# Nanobody swaps against a TfoX family protein

Target, a TfoX family protein from Hyphomicrobiales: MFGGAGVYCDGLMFGLVAGEVLYFRVDAGNGAAFAAEGLEPFTYQARGRDVVLPYRRVPERLFDDPDEMTAWAREALAAARRAAARRRPRHGRSRP

Starting nanobody, numbered sequentially along its chain: EVQLVESGGGLVQAGGSLRLSCVASGITFGNAVFAWYRQPPGNERDWVATIHLKITRYADSVKGRFTVSRDNAKNTLYLQMNSLEPEDTATYYCWDLSNIIWGQGTLVTVSS

Predicted complex (target, then binder):
């Protein structure tokens, strides 16, 4: 496995799986919930340095709770949508 | 559009077996997390099994009896249910984390 697999909705990556661990996209909008449970960020080595991506480990308890897992996934998708909006697609503002 | 469609449910005697299928359409299957949940009559949905790439996890109540698997080429998730008991009676739903979507369910009735 080349280091991970993305989890997508509508072409937007909102999750990441690396090894046996699922991570969700986080930003200021949803990051507090992850911090409150002490969930670690996804980190990998590049050129001798730690690179920290904006993904945090999903609590194991969510695999047993479909309603809560869905709620957390929706927040991760919202974070991904906020990040995509900052990227400024070429067509987003140039409509007649 | 994006749909998950379960099939394979039905009436079975206790001790019997069924294999459920969940076919994804309108999406690229190959994503990391799929699960089976079940809703017994008059109760909330309970988690049954999760497949996470090649890692499988099971609720204690089904360990050793149920096996989840997937076939990415067919965009299909499977649940093999053996040694069925009356308490396994439920509507079984598949769930796709990638699209944050549920199937419509397939009813399994286990009679004693």
């Amino acid at each position: 496995m080349f280091g991970g697999a993305g989890v997508y909705c509508d072409g937007l990556m909102f999750g990441l799986v690396a090894g046996e661990v699922l991570y969700f996209r986080v930003d200021a909008g949803n990051g507090a919930a992850f911090a409150a449970e002490g969930l670690e960020p996804f980190t990998y080595q590049a050129r001798g340095r730690d690179v920290v991506l904006p993904y945090r480990r999903v609590p194991e308890r969510l695999f047993d709770d479909p309603d809560e897992m869905t709620a957390w996934a929706r927040e991760a998708l919202a974070a991904a949508r906020r990040a995509a909006a900052r990227r400024r697609p070429r067509h987003g503002r140039s409509r007649p | 559009e994006v749909q998950l469609v379960e099939s394979g449910g039905g009436l079975v005697q206790a001790g019997g077996s069924l294999r459920l299928s969940c076919v994804a359409s309108g999406i690229t299957f190959g994503n990391a997390v799929f699960a089976w949940y079940r809703q017994p009559p008059g109760n909330e949905r309970d988690w049954v099994a999760t497949i996470h790439l090649k890692i499988t996890r099971y609720a204690d109540s089904v360990k050793g009896r149920f096996t989840v698997s997937r076939d990415n080429a067919k965009n299909t998730l499977y649940l093999q249910m053996n040694s069925l008991e009356p308490e396994d009676t439920a509507t079984y739903y598949c769930w796709d984390l990638s699209n944050i979507i549920w199937g419509q369910g397939t009813l399994v009735t286990v009679s004693s």

Nothing here is measured in a lab: every structure and outcome is a computed prediction.

## The binder's loops and the target's strands

With Leu53Phe, Leu97Arg, Asn99Leu and Ile100Asn, would the binder be predicted to hold on more firmly?

Result: No, far less firmly, and no reliable pose emerges. In the starting design, CDR3's Leu97 touches target Val7, Phe14, Leu22 and Phe24, while Ile100 meets Phe14, Ala73 and Arg74. Polar replacements probably suit this largely hydrophobic surface poorly.

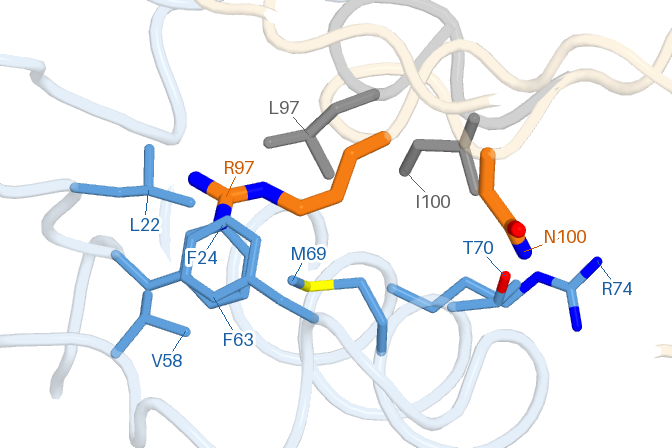
Leu97Arg and Ile100Asn overlaid on the earlier pose near target Leu22, Phe24 and Arg74, with old side chains gray, new ones orange and target residues blue. Dashes in these pictures mark polar contacts in a single prediction; the text follows the consensus of the predictions, so the two can differ.

Going by predicted binding, would I regret ordering His52Met, Arg57Lys, Asn99Arg and Ile100Pro?

Result: No, binding improves, and this mutant becomes the incumbent, the design to beat. CDR2's Met52 keeps target Val17 and trades Val21 for Leu22 and Phe63. Lys57 preserves the salt bridge to target Glu60, Arg99 adds one to Asp10, and Pro100 moves to Thr70. No swap can be credited alone.

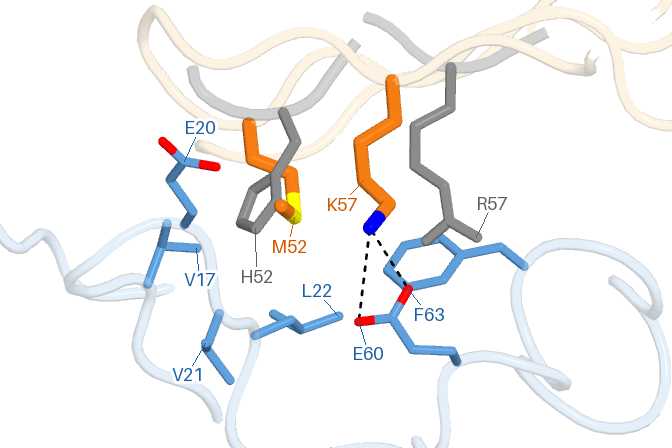
His52Met and Arg57Lys beside target Val17, Leu22, Glu60 and Phe63.

Would Val33Met be a predicted step backward?

Result: Yes, a large one. This CDR1 side chain leaves target Val7 for Leu22. Both residues are hydrophobic, so methionine's extra length may be the problem.

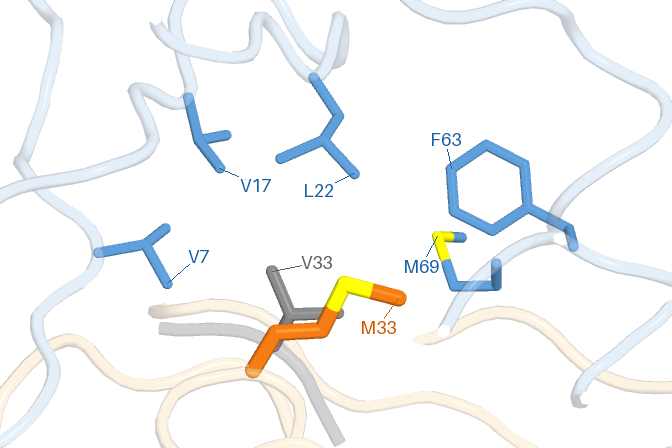
Val33Met near target Val7 and Leu22.

Does Leu53Phe weaken or strengthen predicted binding?

Result: It strengthens it and joins the incumbent. CDR2's Leu53 touches target Ala5 and Val17, whereas Phe53 holds only Ala5, so the contacts do not explain the gain. A flat ring may suit the small residues here.

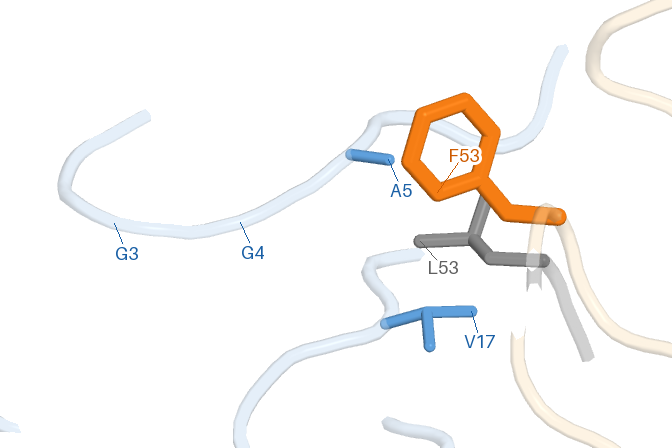
Leu53Phe beside target Gly3, Gly4, Ala5 and Val17.

## CDR3 and the surface around target Tyr8

Is Ser98Asn favourable or unfavourable for predicted binding?

Result: Unfavourable. Both side chains hydrogen-bond to the backbone of target Tyr8, but asparagine loses serine's contact with Phe14, perhaps fitting less snugly.

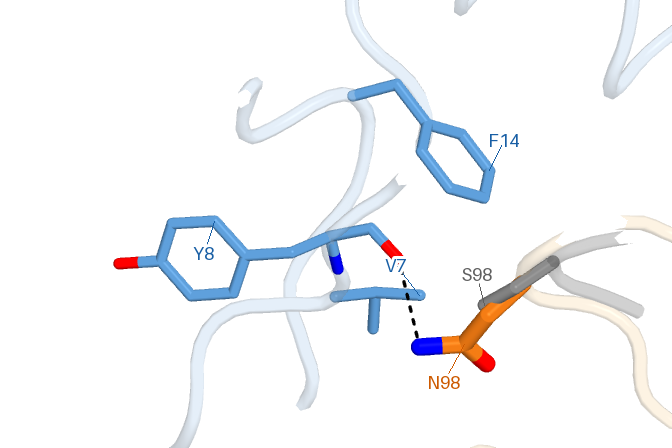
Ser98Asn beside target Tyr8 and Phe14.

Would Asn31Gln, Met52Asp, Ser98Asp and Arg99Asn give a firmer modelled grip?

Result: No, a much weaker one, with no dependable pose. Asp52 would bring charge to hydrophobic target Val17 and Phe63, while Asp98 and the loss of Arg99 leave CDR3 more negative near target Asp10. Either could contribute.

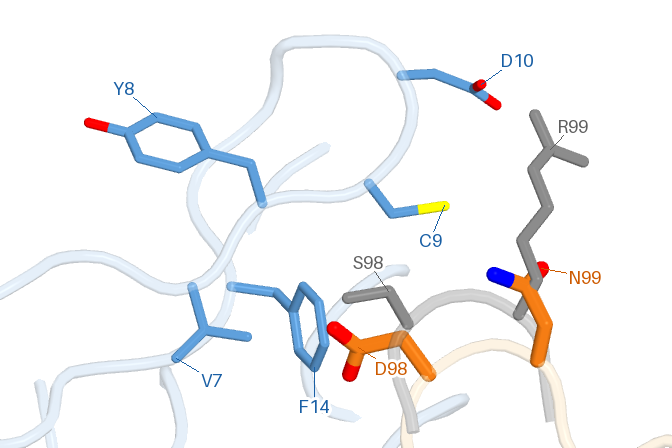
Ser98Asp and Arg99Asn overlaid on the earlier pose near target Tyr8, Asp10 and Phe14.

Do the predictions suggest I would regret Asn31Ala, Met52Asp, Ile55Arg and Leu97Phe?

Result: Probably; binding is far worse and the pose uncertain. Asp52 is again suspect, and a ring at 97 may crowd target Phe24 and Met69, where leucine sits.

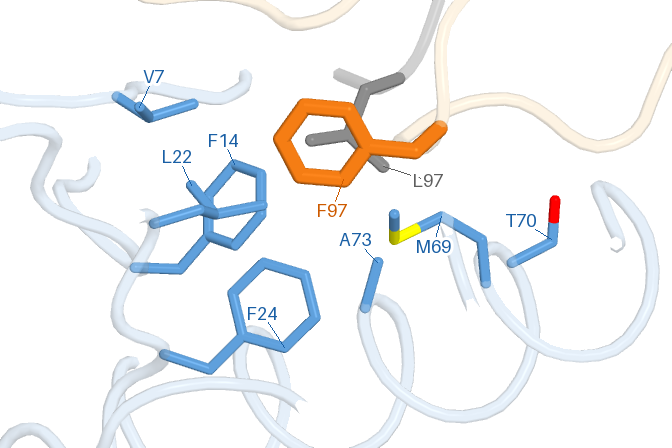
Leu97Phe near target Phe14, Phe24 and Met69.

Would Phe29Ile, Phe34Met, Ser98Asn and Pro100Met set predicted binding back?

Result: No, they are a step forward, and all enter the incumbent. Pro100 touches only target Thr70, but Met100 extends along that helix to Ala73, Arg74 and Leu77. This is the likeliest gain, since Asn98 hurts alone and positions 29 and 34 make no lasting contact, though indirect effects remain possible. Phe53 also picks up target Gly4 and Val17, while Arg99 loses its salt bridge.

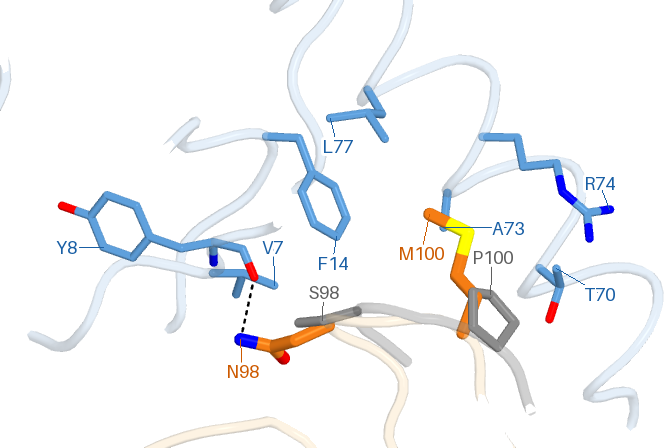
Ser98Asn and Pro100Met with target Tyr8, Thr70, Ala73, Arg74 and Leu77.

Does Arg99Ala weaken or strengthen modelled binding?

Result: Neither; it is steady, and the incumbent stays. Arg99 now only grazes target Tyr8, so alanine, which makes no lasting contact, gives up little.

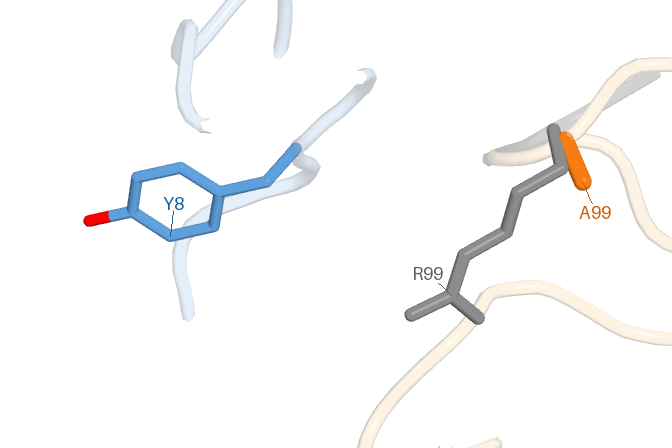
Arg99Ala near target Tyr8.

State whether Ile55Ala, Leu97Asn, Asn98Met and Arg99Met are favourable for predicted binding.

Result: Strongly unfavourable. Ala55 still touches target Glu20, but Asn97 only skims the hydrophobic patch around Phe24, and Met98 contacts Tyr8 without the backbone hydrogen bond. Those two CDR3 losses probably matter most.

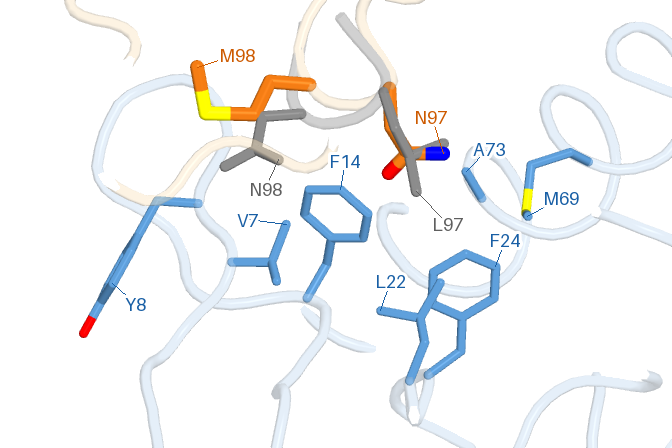
Leu97Asn and Asn98Met near target Tyr8, Phe14 and Phe24.

## CDR2 and the surface around target Glu20

With Ile55Val, would the binder be expected to hold on more firmly?

Result: No, about as firmly as before, so Ile55 stays. Valine also rests against target Glu20, suggesting that isoleucine's extra carbon adds little.

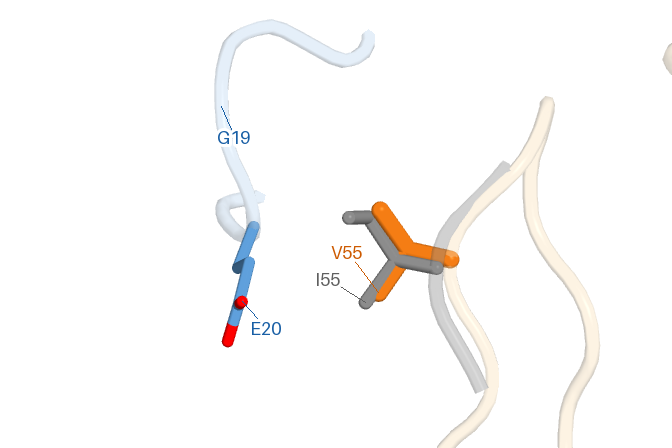
Ile55Val beside target Gly19 and Glu20.

Would I regret Met52Phe, Ile55Lys, Leu97His and Asn98Val, judging by predicted binding?

Result: Probably; it gets much worse. The binder shifts, with Phe52 adding target Leu22 and Phe63 and Lys55 forming a salt bridge to Glu60. However, His97 leaves target Phe24, Val98 lacks the Tyr8 hydrogen bond, and the binder's Tyr37, Trp47 and Thr50 lose their contacts with Phe63. The new contacts apparently cannot compensate.

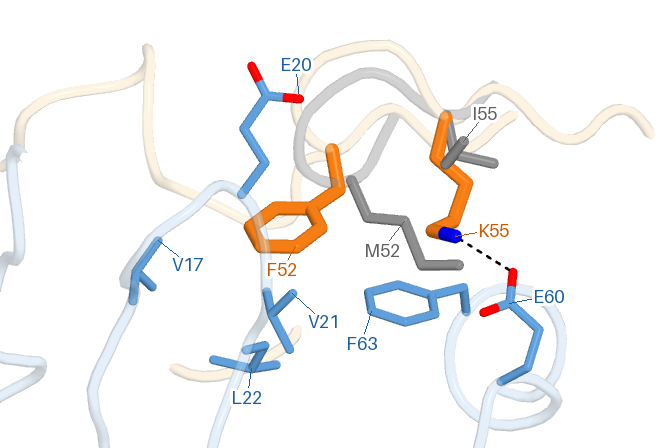
Met52Phe and Ile55Lys near target Glu20, Glu60 and Phe63, with the old binder overlaid on the new pose.

Would Gly30Ser, Lys54Ser, Ile55Val and Arg99Lys be a step backward in the predictions?

Result: No, more like standing still, and none is kept. Positions 30 and 54 make no lasting contact, and Val55 retains target Glu20. Lys99 forms a salt bridge to target Asp10, but small losses elsewhere may offset it.

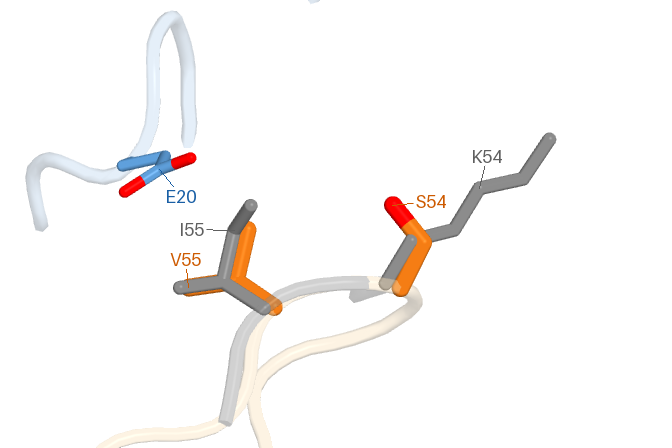
Ile55Val and Lys54Ser near target Glu20.

Do Phe53Ala, Ile55Val, Asn98Glu and Arg99Ile weaken or strengthen computed binding?

Result: They weaken it. Glu98 keeps the hydrogen bond to target Tyr8, and positions 55 and 99 have tolerated change. That points tentatively to Ala53, which loses target Gly4 and only brushes Ala5 and Val17.

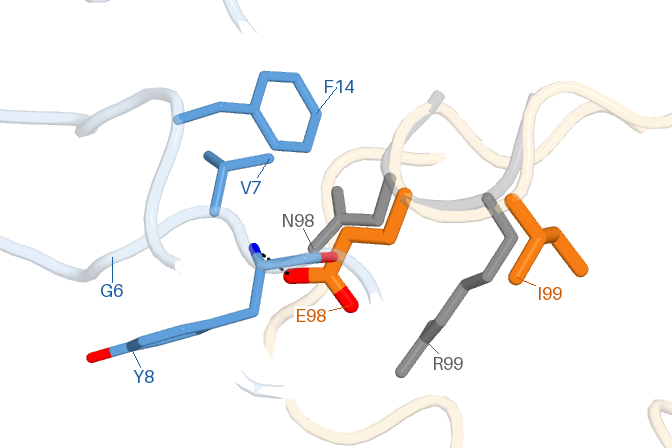
Asn98Glu and Arg99Ile near target Val7, Tyr8 and Phe14.

Are Phe53Ile, Ile55Lys, Leu97Ile and Asn98Arg favourable or unfavourable for predicted binding?

Result: Very unfavourable, even though CDR2 gains backbone hydrogen bonds to target Glu20 and Ile97 keeps Phe24. Ile53 loses target Gly4, and long, charged Arg98 forfeits the Tyr8 hydrogen bond, either of which could be costly.

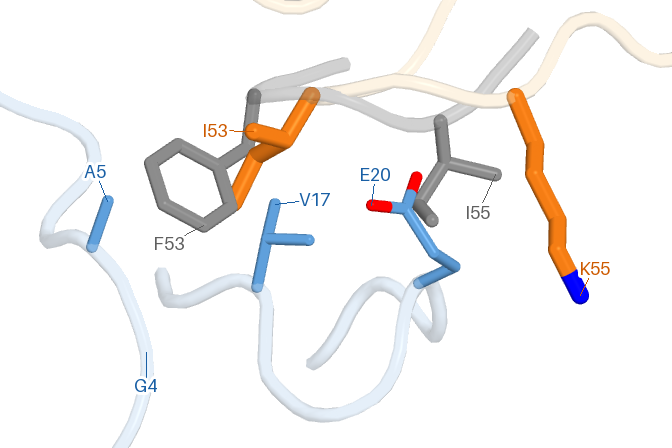
Phe53Ile and Ile55Lys beside target Gly4, Ala5, Val17 and Glu20.

## The loops between the target's strands and helices

Would Thr50Ser, Phe53Trp, Leu97Ile and Arg99Gly tighten the predicted grip?

Result: No, they loosen it greatly. Ser50 nearly loses target Phe63, and Trp53 trades Val17 for Gly3. Ile97 keeps target Phe24 and adds Met69 and Ala73, so the contacts explain the size of the drop poorly.

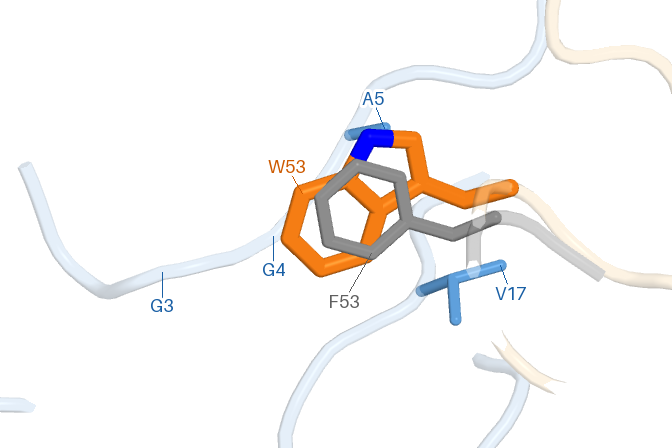
Phe53Trp beside target Gly3, Gly4, Ala5 and Val17.

On predicted binding, are Asn31Arg, Thr50Ile, Ile55Leu and Asn98Phe an order I would regret?

Result: Probably; binding falls sharply and no trustworthy pose appears. Phenylalanine's side chain cannot reproduce Asn98's hydrogen bond to target Tyr8, and Ile50 may crowd Phe63, but neither is tested alone.

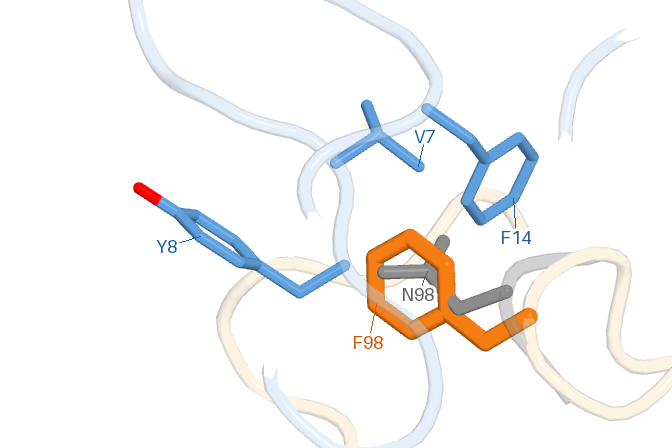
Asn98Phe near target Val7, Tyr8 and Phe14.

Would Phe53Leu, Ile55Tyr, Trp95Val and Asn98Phe move predicted binding backward?

Result: Yes, a long way, and the pose shifts. Phe98 gives up the Tyr8 hydrogen bond and enters the target's Phe24 patch, apparently displacing Leu97. Val95 loses tryptophan's contacts with target Pro66 and Met69, and Leu53 reverses an earlier gain.

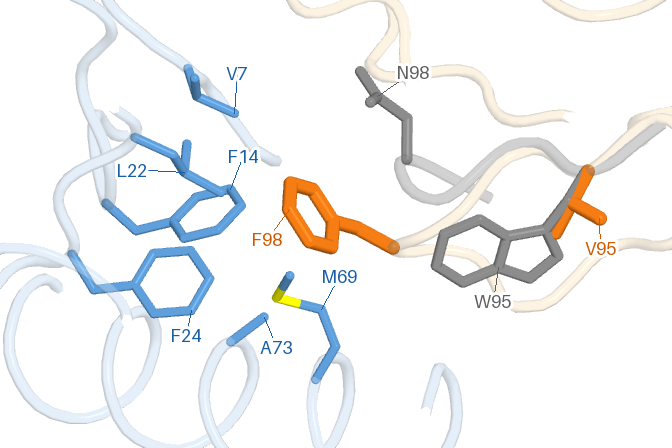
Asn98Phe and Trp95Val near target Phe14, Phe24 and Met69, with the old binder overlaid on the new pose.

## What this target wants

The best design carries Phe29Ile, Phe34Met, His52Met, Leu53Phe, Arg57Lys, Ser98Asn, Asn99Arg and Ile100Met. It has a confidently modelled interface and far better predicted binding than the start.

Its sequence: EVQLVESGGGLVQAGGSLRLSCVASGITIGNAVMAWYRQPPGNERDWVATIMFKITKYADSVKGRFTVSRDNAKNTLYLQMNSLEPEDTATYYCWDLNRMIWGQGTLVTVSS

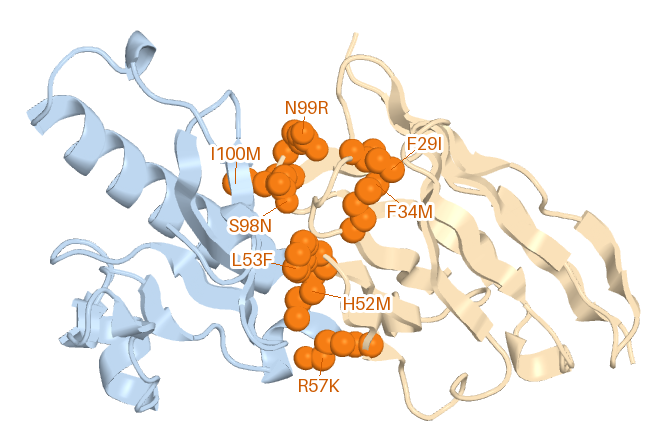
The whole final complex, with the target pale blue, the binder pale orange and side chains that differ from the start as orange spheres.

The predictions favour a mostly hydrophobic interface of well-fitted side chains. Binder Met52 and Phe53 cover target Val17, with Phe53 also on Gly4 and Ala5. Leu97 meets target Phe24, and Met100 lies along the helix from Thr70 to Leu77. Binder Tyr37, Trp47, Thr50, Trp95 and Trp102 together hold target Phe63, Pro66 and Met69.

The favoured polar partners are a positive residue at binder position 57 for target Glu60 and a small hydrogen-bonding residue at 98 for the Tyr8 backbone. Serine beats asparagine there in the only direct comparison, although the best design carries asparagine. Position 55 accepts valine, and 99 needs no charge.

The predictions disfavour methionine at 33 and, on evidence from combined swaps only, aspartate at 52, alanine at 53, bulky residues at 98 and every tested replacement of Leu97. Extra contacts or salt bridges do not by themselves predict tighter binding.